The target is a peptidase A2 domain-containing protein from Bacteroidota.

Target sequence: MAKKKVDTVVKLSIENMEKSGHHLFLNLKINGKRCRFLLDTGASKTVIGKEWFEKNIGKEKLKTIKQETSGLHSVVSESYYGKIDLLELGSLQVKKYTSAVVELAHVNGMYSKFKIKKISGILGSDLLLQLNAVIDYKNATLTLS

Starting binder sequence: MKDIIEEALEIASSSPGARMAIRGAFEDYLKNKDKEKGSKAFRELVQAFVTHRLLNEEEADRLYELEKKLRKLQ

Folding the sequences together gives this model.
């Protein structure tokens, strides 16, 4: 007889951002440090803020990959990735995770103007799918397994 | 001017993170007396978000065109 693994439930904070809609936030831990993330189903990739990564993990741990985009503007851009040892969402653990790292200063600048706490990252569709996410607006929870 | 910013937010409609980044970048752009430096910073932000799939290339191209319009108004 197989026993089902117990789902983990994480509380969401919902903030009204006027014309930007309602924004969903959660707390999680990276390498044991509590972080605040934006829940963003429109983001294909989960990202960690570059400022937070440099301060808490180290600038020397960033890996840079140069990439030229296709499209109307031929721009050589740098992309950043960083490894973390442990991502914790409630009781769920993701070990040895490599995350995209981006500047979030403009995002956090806007949240500050609305008296909303800074975020350390954006939880995107890649992890939401991998962790079987169920977003419950009625109860303001994120259920993962 | 404000109409251009509103149009930009419509372009980045699917990602609250991208919308907040774009709104913040335009507000910083408007405060920046060095228009060339502001334009460069805006384009770099949009490109970083395309690279990490917070925006797609079509959205980015439309945002670049809006930034060009904004430069002409200033």
């Amino acid at each position: 007889m197989a026993k089902k693994k117990v789902d983990t439930v994480v509380k969401l904070s919902i903030e009204n951002m006027e014309k930007s809609g309602h924004h969903l936030f959660l707390n999680l831990k990276i390498n044991g440090k509590r972080c605040r993330f934006l829940l963003d189903t429109g983001a294909s990739k989960t990202v960690i803020g570059k400022e937070w990564f440099e301060k808490n993990i180290g600038k020397e741990k960033l890996k840079t990959i140069k990439q030229e985009t296709s499209g109307l503007h031929s721009v050589v851009s740098e992309s950043y990735y960083g490894k973390i040892d442990l991502l914790e969402l409630g009781s769920l653990q993701v070990k040895k995770y490599t995350s995209a790292v981006v500047e979030l200063a403009h995002v956090n600048g806007m949240y500050s103007k609305f008296k909303i706490k800074k975020i350390s990252g954006i939880l995107g569709s890649d992890l939401l799918l991998q962790l079987n996410a169920v977003i419950d607006y009625k109860n303001a929870t994120l259920t993962l397994s | 001017m404000k109409d251009i910013i509103e149009e930009a937010l419509e372009i980045a409609s699917s990602s609250p993170g991208a919308r907040m980044a774009i709104r913040g970048a335009f507000e910083d752009y408007l405060k920046n007396k060095d228009k060339e430096k502001g334009s460069k910073a805006f384009r770099e932000l949009v490109q970083a978000f395309v690279t990490h799939r917070l925006l797609n290339e079509e959205e980015a191209d439309r945002l670049y065109e809006l930034e060009k319009k904004l430069r002409k108004l200033q």

Every structure here is computed rather than measured, so each effect on binding is a prediction.

We begin with A21Q, E57D and D61N. The binder's Ala21 grazes target His106 and Val107, its Asp61 grazes target Leu72 and His73, and its Glu57 makes no lasting contact. The predicted effect on binding is unfavorable, so we keep the starting design. Gln21 gains a hydrogen bond to the backbone of target Glu103, but binder Glu6 loses its salt bridge to target Lys19. Perhaps fitting a longer side chain shifts the binder.

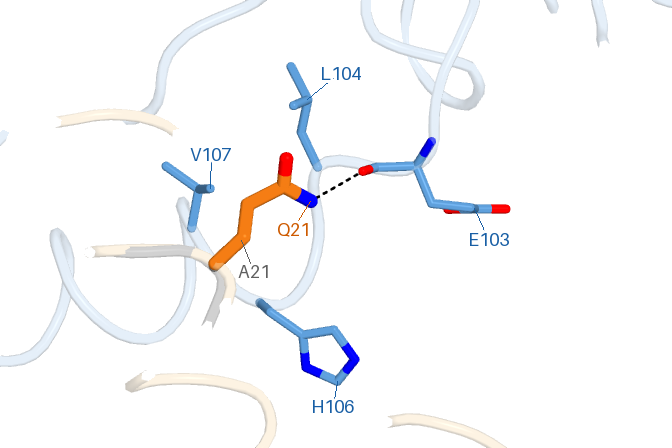
A21Q near target Glu103, His106 and Val107, with the old side chain gray, the new one orange and target residues blue. Only one of the repeated predictions is pictured each time, with dashes for its possible hydrogen bonds; only those that persist from model to model count as bonds in the text.

Our next step is P16K alone. Pro16, early in the binder's second helix, rests against target His23, Leu38 and Asp40. This comes out as a predicted affinity gain, and it becomes the working design. Lys16 keeps the His23 contact and hydrogen-bonds to the backbone of target His22, while its own backbone bonds to target Asp40. Proline has no amide hydrogen to donate, so freeing that group probably helps.

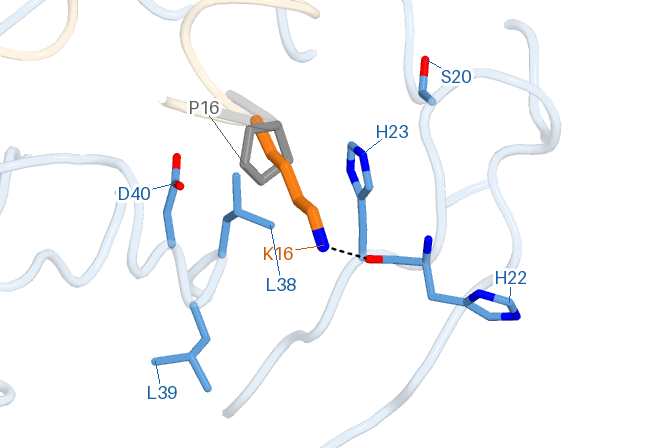
P16K with target His22, His23, Leu38 and Asp40.

Now take S15M, E44L and Q47R. Binder Ser15 hydrogen-bonds to target Asp40, while Glu44 and Gln47, on the binder's third helix, lie against target Ser77. Predicted binding deteriorates sharply, and we drop all three. The variant has no reliable placement on the target, leaving no contacts to inspect. Losing the serine hydroxyl is one plausible cause.

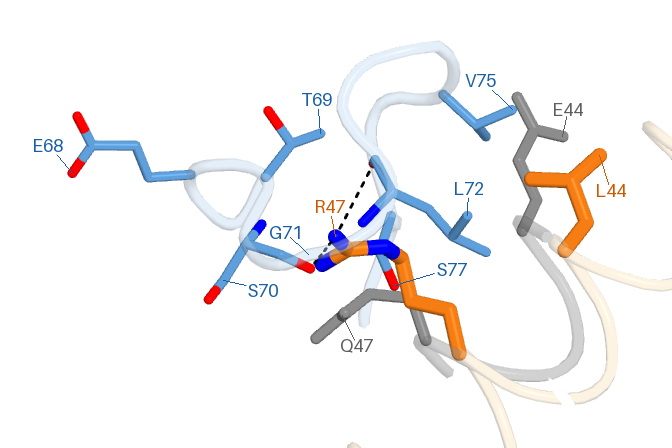
Q47R and E44L near target Thr69, Val75 and Ser77.

We turn to A21M, H52F and Y64F. Besides the small Ala21, these replace binder His52, which hydrogen-bonds to the target's Tyr80 backbone and touches its Tyr81, Ala100 and Val102, and binder Tyr64, which meets target His73. The modelled hold loosens greatly, and the working design stands. Met21 leans on target Val107, Phe52 keeps nonpolar contacts without the hydrogen bond, and Phe64 leaves His73. Both original rings may need their polar atoms.

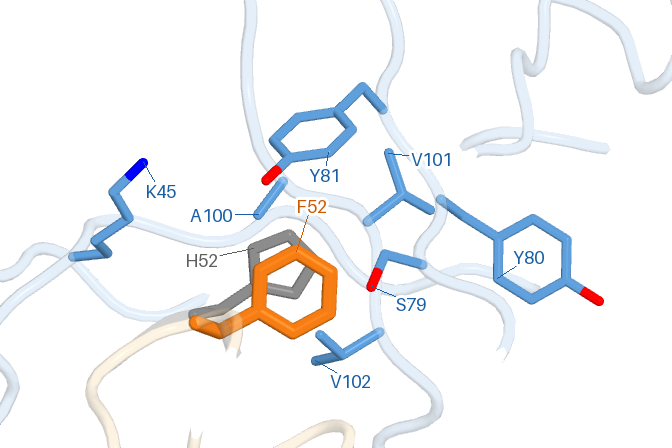
H52F beside target Ser79, Tyr80, Ala100 and Val102.

Next come S14G, A25Y and F49I. Binder Ser14 skims target Asp40 and Gly42, Ala25 sits against target His106, and Phe49 against target Val102. Incorporating these is expected to reduce affinity greatly, so we leave them out. Tyr25 still meets His106, but Ile49 loses Val102, perhaps for lack of reach. Gly14 keeps its faint contacts but may make the loop too flexible.

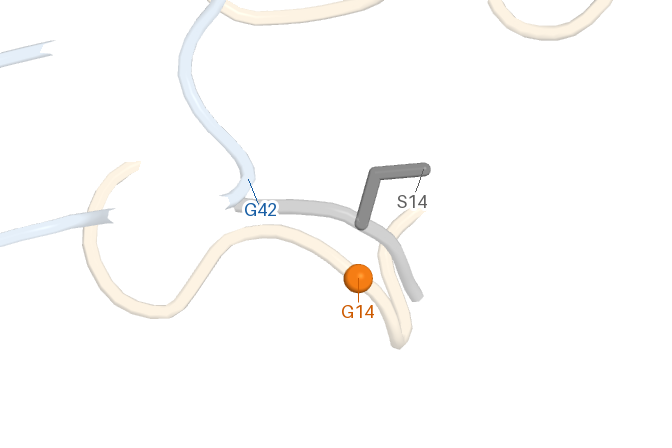
S14G near target Gly42.

What about E44R by itself, where the binder's glutamate rests on target Ser77? The variant is predicted to bind on par with the working design, which we retain. Arg44 only brushes target Val75, Val76 and Ser77. Since reversing the charge does so little, the negative charge is probably dispensable.

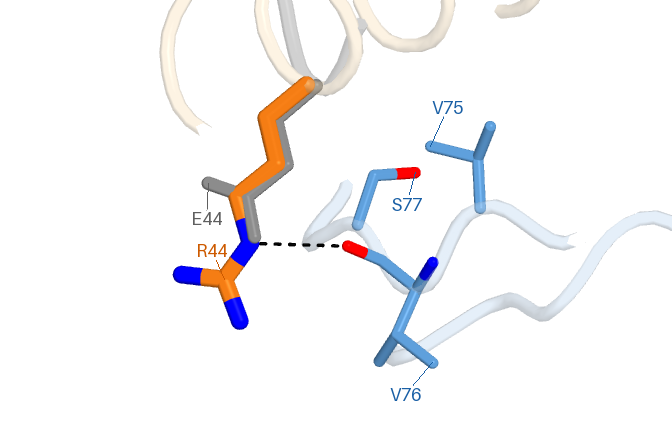
E44R alongside target Val75, Val76 and Ser77.

The following step combines A25G, R43A and H52D, at binder positions touching target His106, Val75 and the Tyr80 region, respectively. The computed effect on binding is unfavorable, and nothing carries forward. Gly25 nearly loses His106, and Ala43 loses Val75. Asp52 forms a salt bridge with target Lys45 but gives up the histidine's contacts. One new charge pair apparently cannot repay those losses.

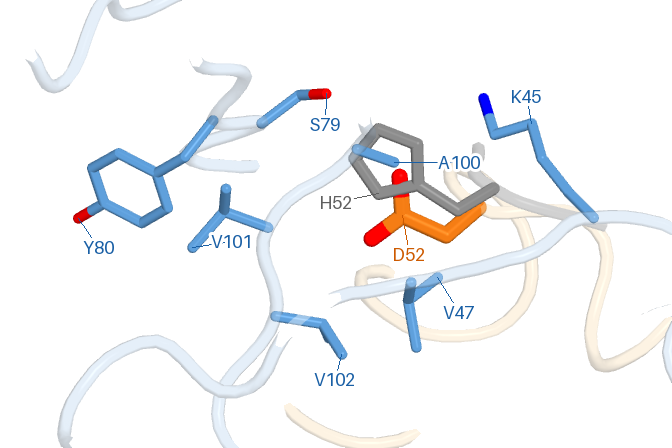
H52D among target Lys45, Val47, Tyr80 and Val102.

Consider E27K, E44F and Q47M. Binder Glu27 touches target Met110 and forms a salt bridge with target Lys113, while Glu44 and Gln47 share target Ser77. The prediction flags a large affinity loss, so we discard the set. The model finds no convincing way to seat this binder. Lys27 would face another positive charge, which may contribute, as may the two new hydrophobic side chains.

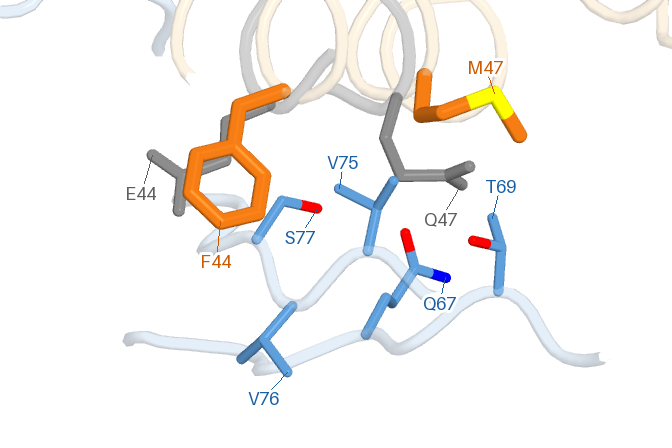
Q47M and E44F, laid onto the earlier design's pose, near target Gln67, Thr69, Val75 and Ser77.

Then we have D28E, H52E and R53Y. Binder Asp28 hydrogen-bonds to target His106, and His52 to the target's Tyr80 backbone. Binder Arg53 pairs backbone to backbone with target Ser44 and touches target Lys45. Modelled binding deteriorates markedly, and the working design stays. Glu28 preserves its bond, but Tyr53 loses the backbone pairing and Glu52 keeps only target Val102. Again, removing the histidine is a likely contributor.

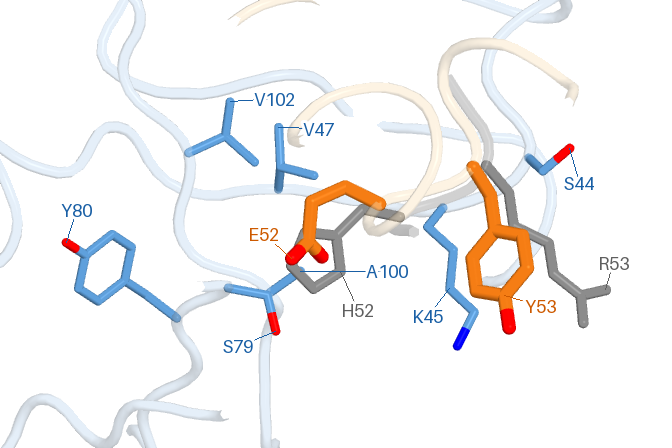
H52E and R53Y with target Ser44, Lys45, Tyr80 and Val102.

With A21M, A25L and F49L, we return to the binder residues facing target Val102, His106 and Val107. The predicted hold loosens considerably, and we keep none of them. Met21 reaches both valines and Leu25 meets His106, but Leu49 hardly reaches Val102, and binder Arg53 loses its backbone pairing. Enlarging both alanines may wedge the surfaces apart.

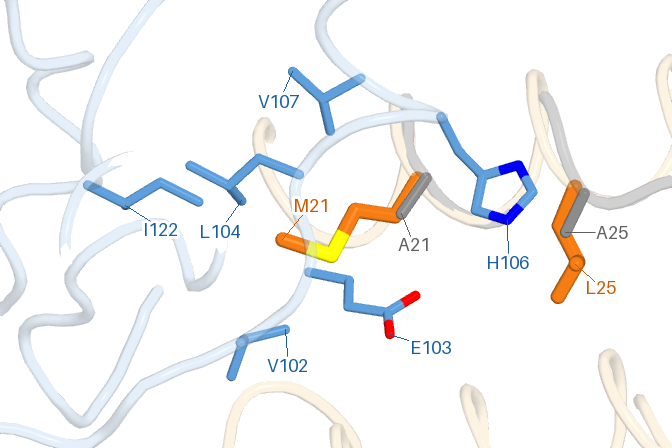
A21M and A25L facing target Val102, His106 and Val107.

Now for R19F, E44W and R53K. Binder Arg19 brushes target Ser20, Glu44 touches target Ser77, and Arg53 pairs with target Ser44. Incorporating them should, by prediction, reduce affinity substantially, so we set them aside. Phe19 settles against Ser20, and Lys53 keeps the arginine's contacts. Trp44 finds no steady partner, and binder Lys16 switches its hydrogen bond from target His22 to Ser20. Either new ring could be disturbing the fit.

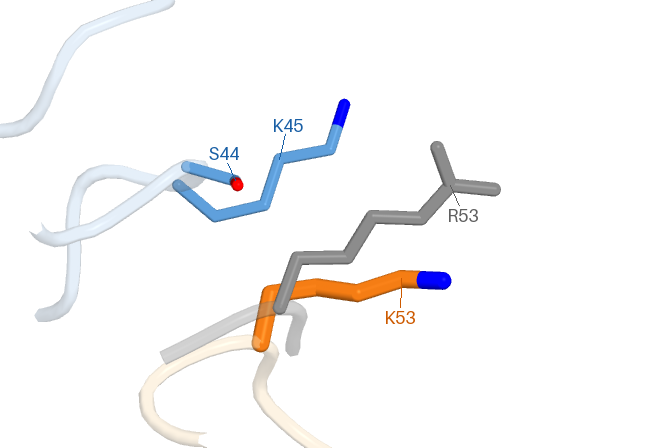
R53K beside target Ser44 and Lys45.

Another step brings K16I, A21M and E27A. Binder Lys16 bonds to target His22 and Asp40, Ala21 grazes target Val107, and Glu27 pairs with target Lys113. This variant is expected to bind far more weakly than the working design, which remains. Ile16 keeps the Asp40 bond but loses His22, Met21 presses on Val107, and Ala27 loses the salt bridge. Binder Met20 also slips off target Met17 and His23. Every Met21 variant has fared badly, suggesting crowding, though always alongside other substitutions.

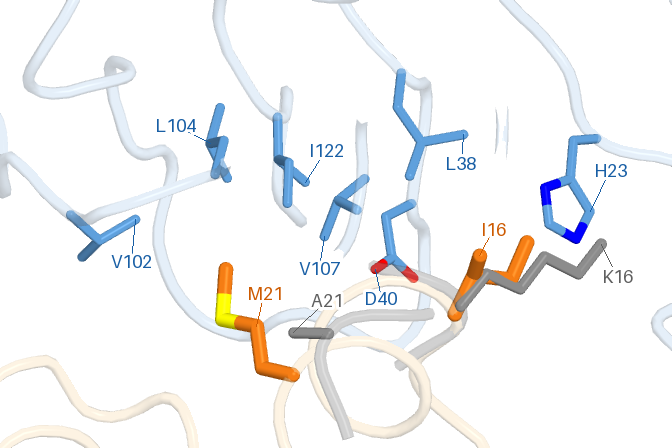
K16I and A21M with target His23, Leu38, Asp40 and Val107.

Let us look at A21G, L45F and F49Y. Binder Ala21 and Leu45 neighbor target His106, and Phe49 meets target Val102. The predicted effect on binding is about null, so we do not adopt them. Gly21 and Phe45 keep their predecessors' contacts, and Tyr49 retains Val102 while hydrogen-bonding to the target's Glu103 backbone. Staying small at 21 and aromatic at 49 seems tolerated.

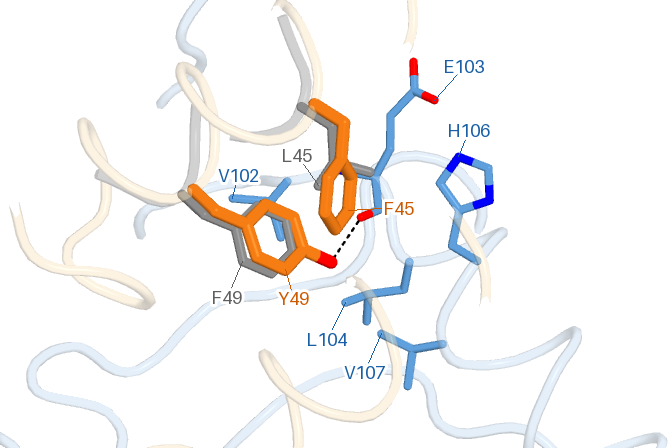
F49Y and L45F near target Val102, Glu103 and His106.

Here is E44W alone, replacing the binder glutamate that lies against target Ser77. The prediction signals a large affinity loss, and we keep the glutamate. Trp44 contacts target Glu78 instead, and neighboring binder Arg43 loses target Val75. A bulky, rigid ring probably fits this stretch poorly, whereas flexible arginine was tolerated. That could also help explain the earlier Trp44 and Phe44 variants.

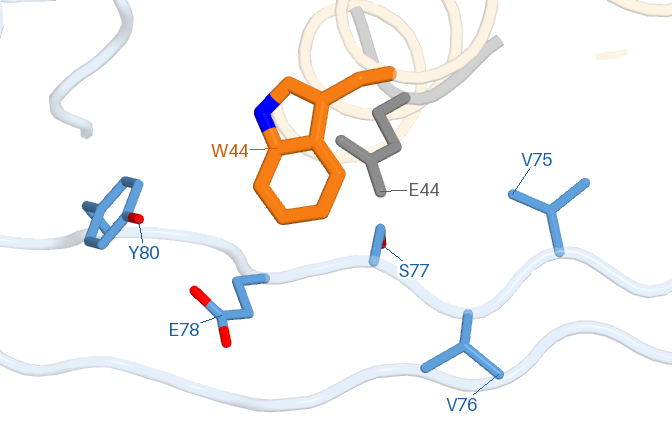
E44W along target Val75, Ser77 and Glu78.

We move to L9R, S14T and R19Q. Leu9, on the binder's first helix, has no stable target contact, Ser14 skims target Asp40 and Gly42, and Arg19 brushes target Ser20. Predicted binding improves, and all three enter the working design. Arg9 lies along target Lys19 and hydrogen-bonds to its backbone, Thr14 fits against Gly42, and Gln19 hydrogen-bonds to Ser20. Engaging this polar patch likely helps, although we cannot credit any one substitution.

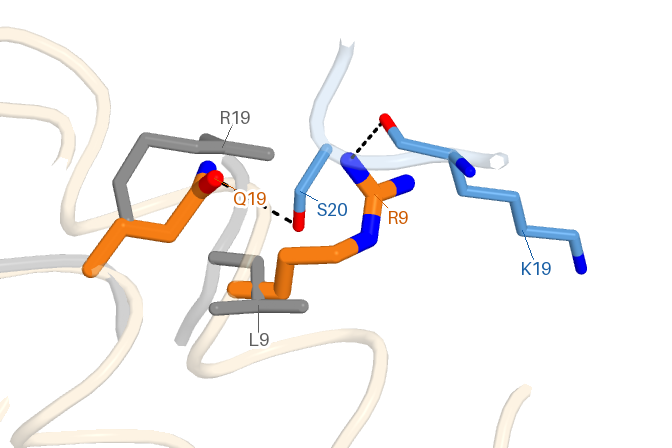
L9R and R19Q at target Lys19 and Ser20.

On that background come R23L, E44R and R53Q. Binder Arg23 hydrogen-bonds to target Ser20 and touches target Met110, Glu44 meets target Ser77, and Arg53 pairs with the target's Ser44 backbone. The modelled hold tightens, and this becomes the working design. Leu23 keeps Met110, a suitably nonpolar partner, while binder Arg9 shifts its hydrogen bond to Ser20. Arg44 now touches target Val75 and bonds to the Val76 backbone. Gln53 preserves the pairing and removes a positive charge beside target Lys45. Since E44R alone was neutral earlier, the gain probably depends on its companions or the new background.

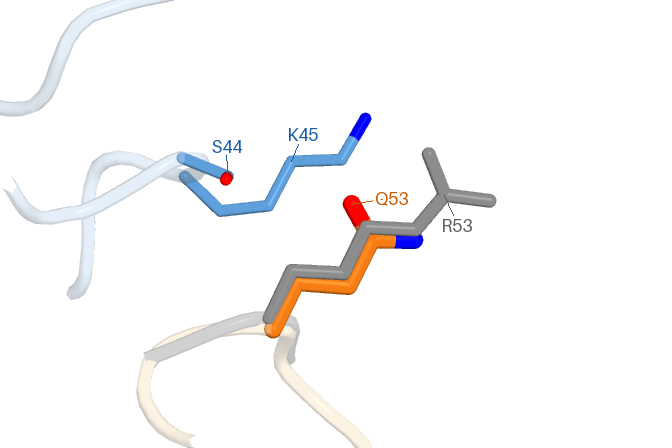
R53Q next to target Ser44 and Lys45.

That design is the best overall, with a confidently modelled interface and far better predicted binding than the start. It carries L9R, S14T, P16K, R19Q, R23L, E44R and R53Q.

Final binder sequence: MKDIIEEAREIASTSKGAQMAILGAFEDYLKNKDKEKGSKAFRRLVQAFVTHQLLNEEEADRLYELEKKLRKLQ

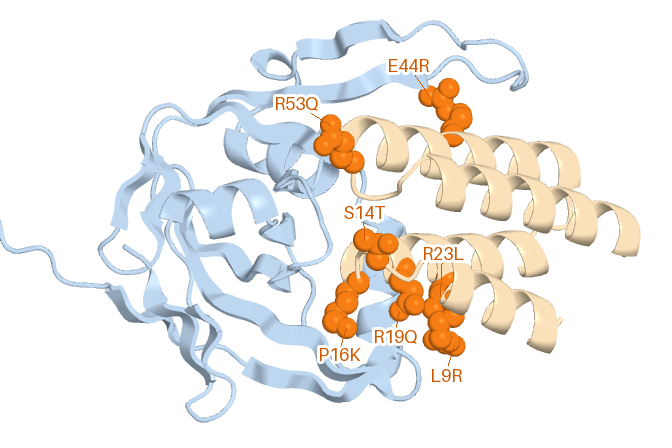
The final complex, with the target pale blue, the binder pale orange and side chains that differ from the start as orange spheres.

So what does this target want? The predictions favor hydrogen bonds to target Asp40 from binder Ser15 and the backbones of residues 16 and 17, with lysine preferred to proline at 16. Near target Lys19 and Ser20, they favor the binder's Glu6, Arg9 and Gln19. The target helix spanning His106 to Lys113 suits nonpolar Met20 and Leu23, small residues at 21 and 25, and acidic Glu27 and Asp28. Further along the binder, the models favor a flexible polar residue at 44, an aromatic ring at 49, histidine at 52, and a residue at 53 that preserves the backbone pairing with target Ser44.

The predictions disfavor tryptophan at binder position 44, the one liability shown in isolation. On the less direct evidence of combined substitutions, they also argue against enlarging 21 or 25, putting aliphatic residues at 49, and replacing Glu27 or His52.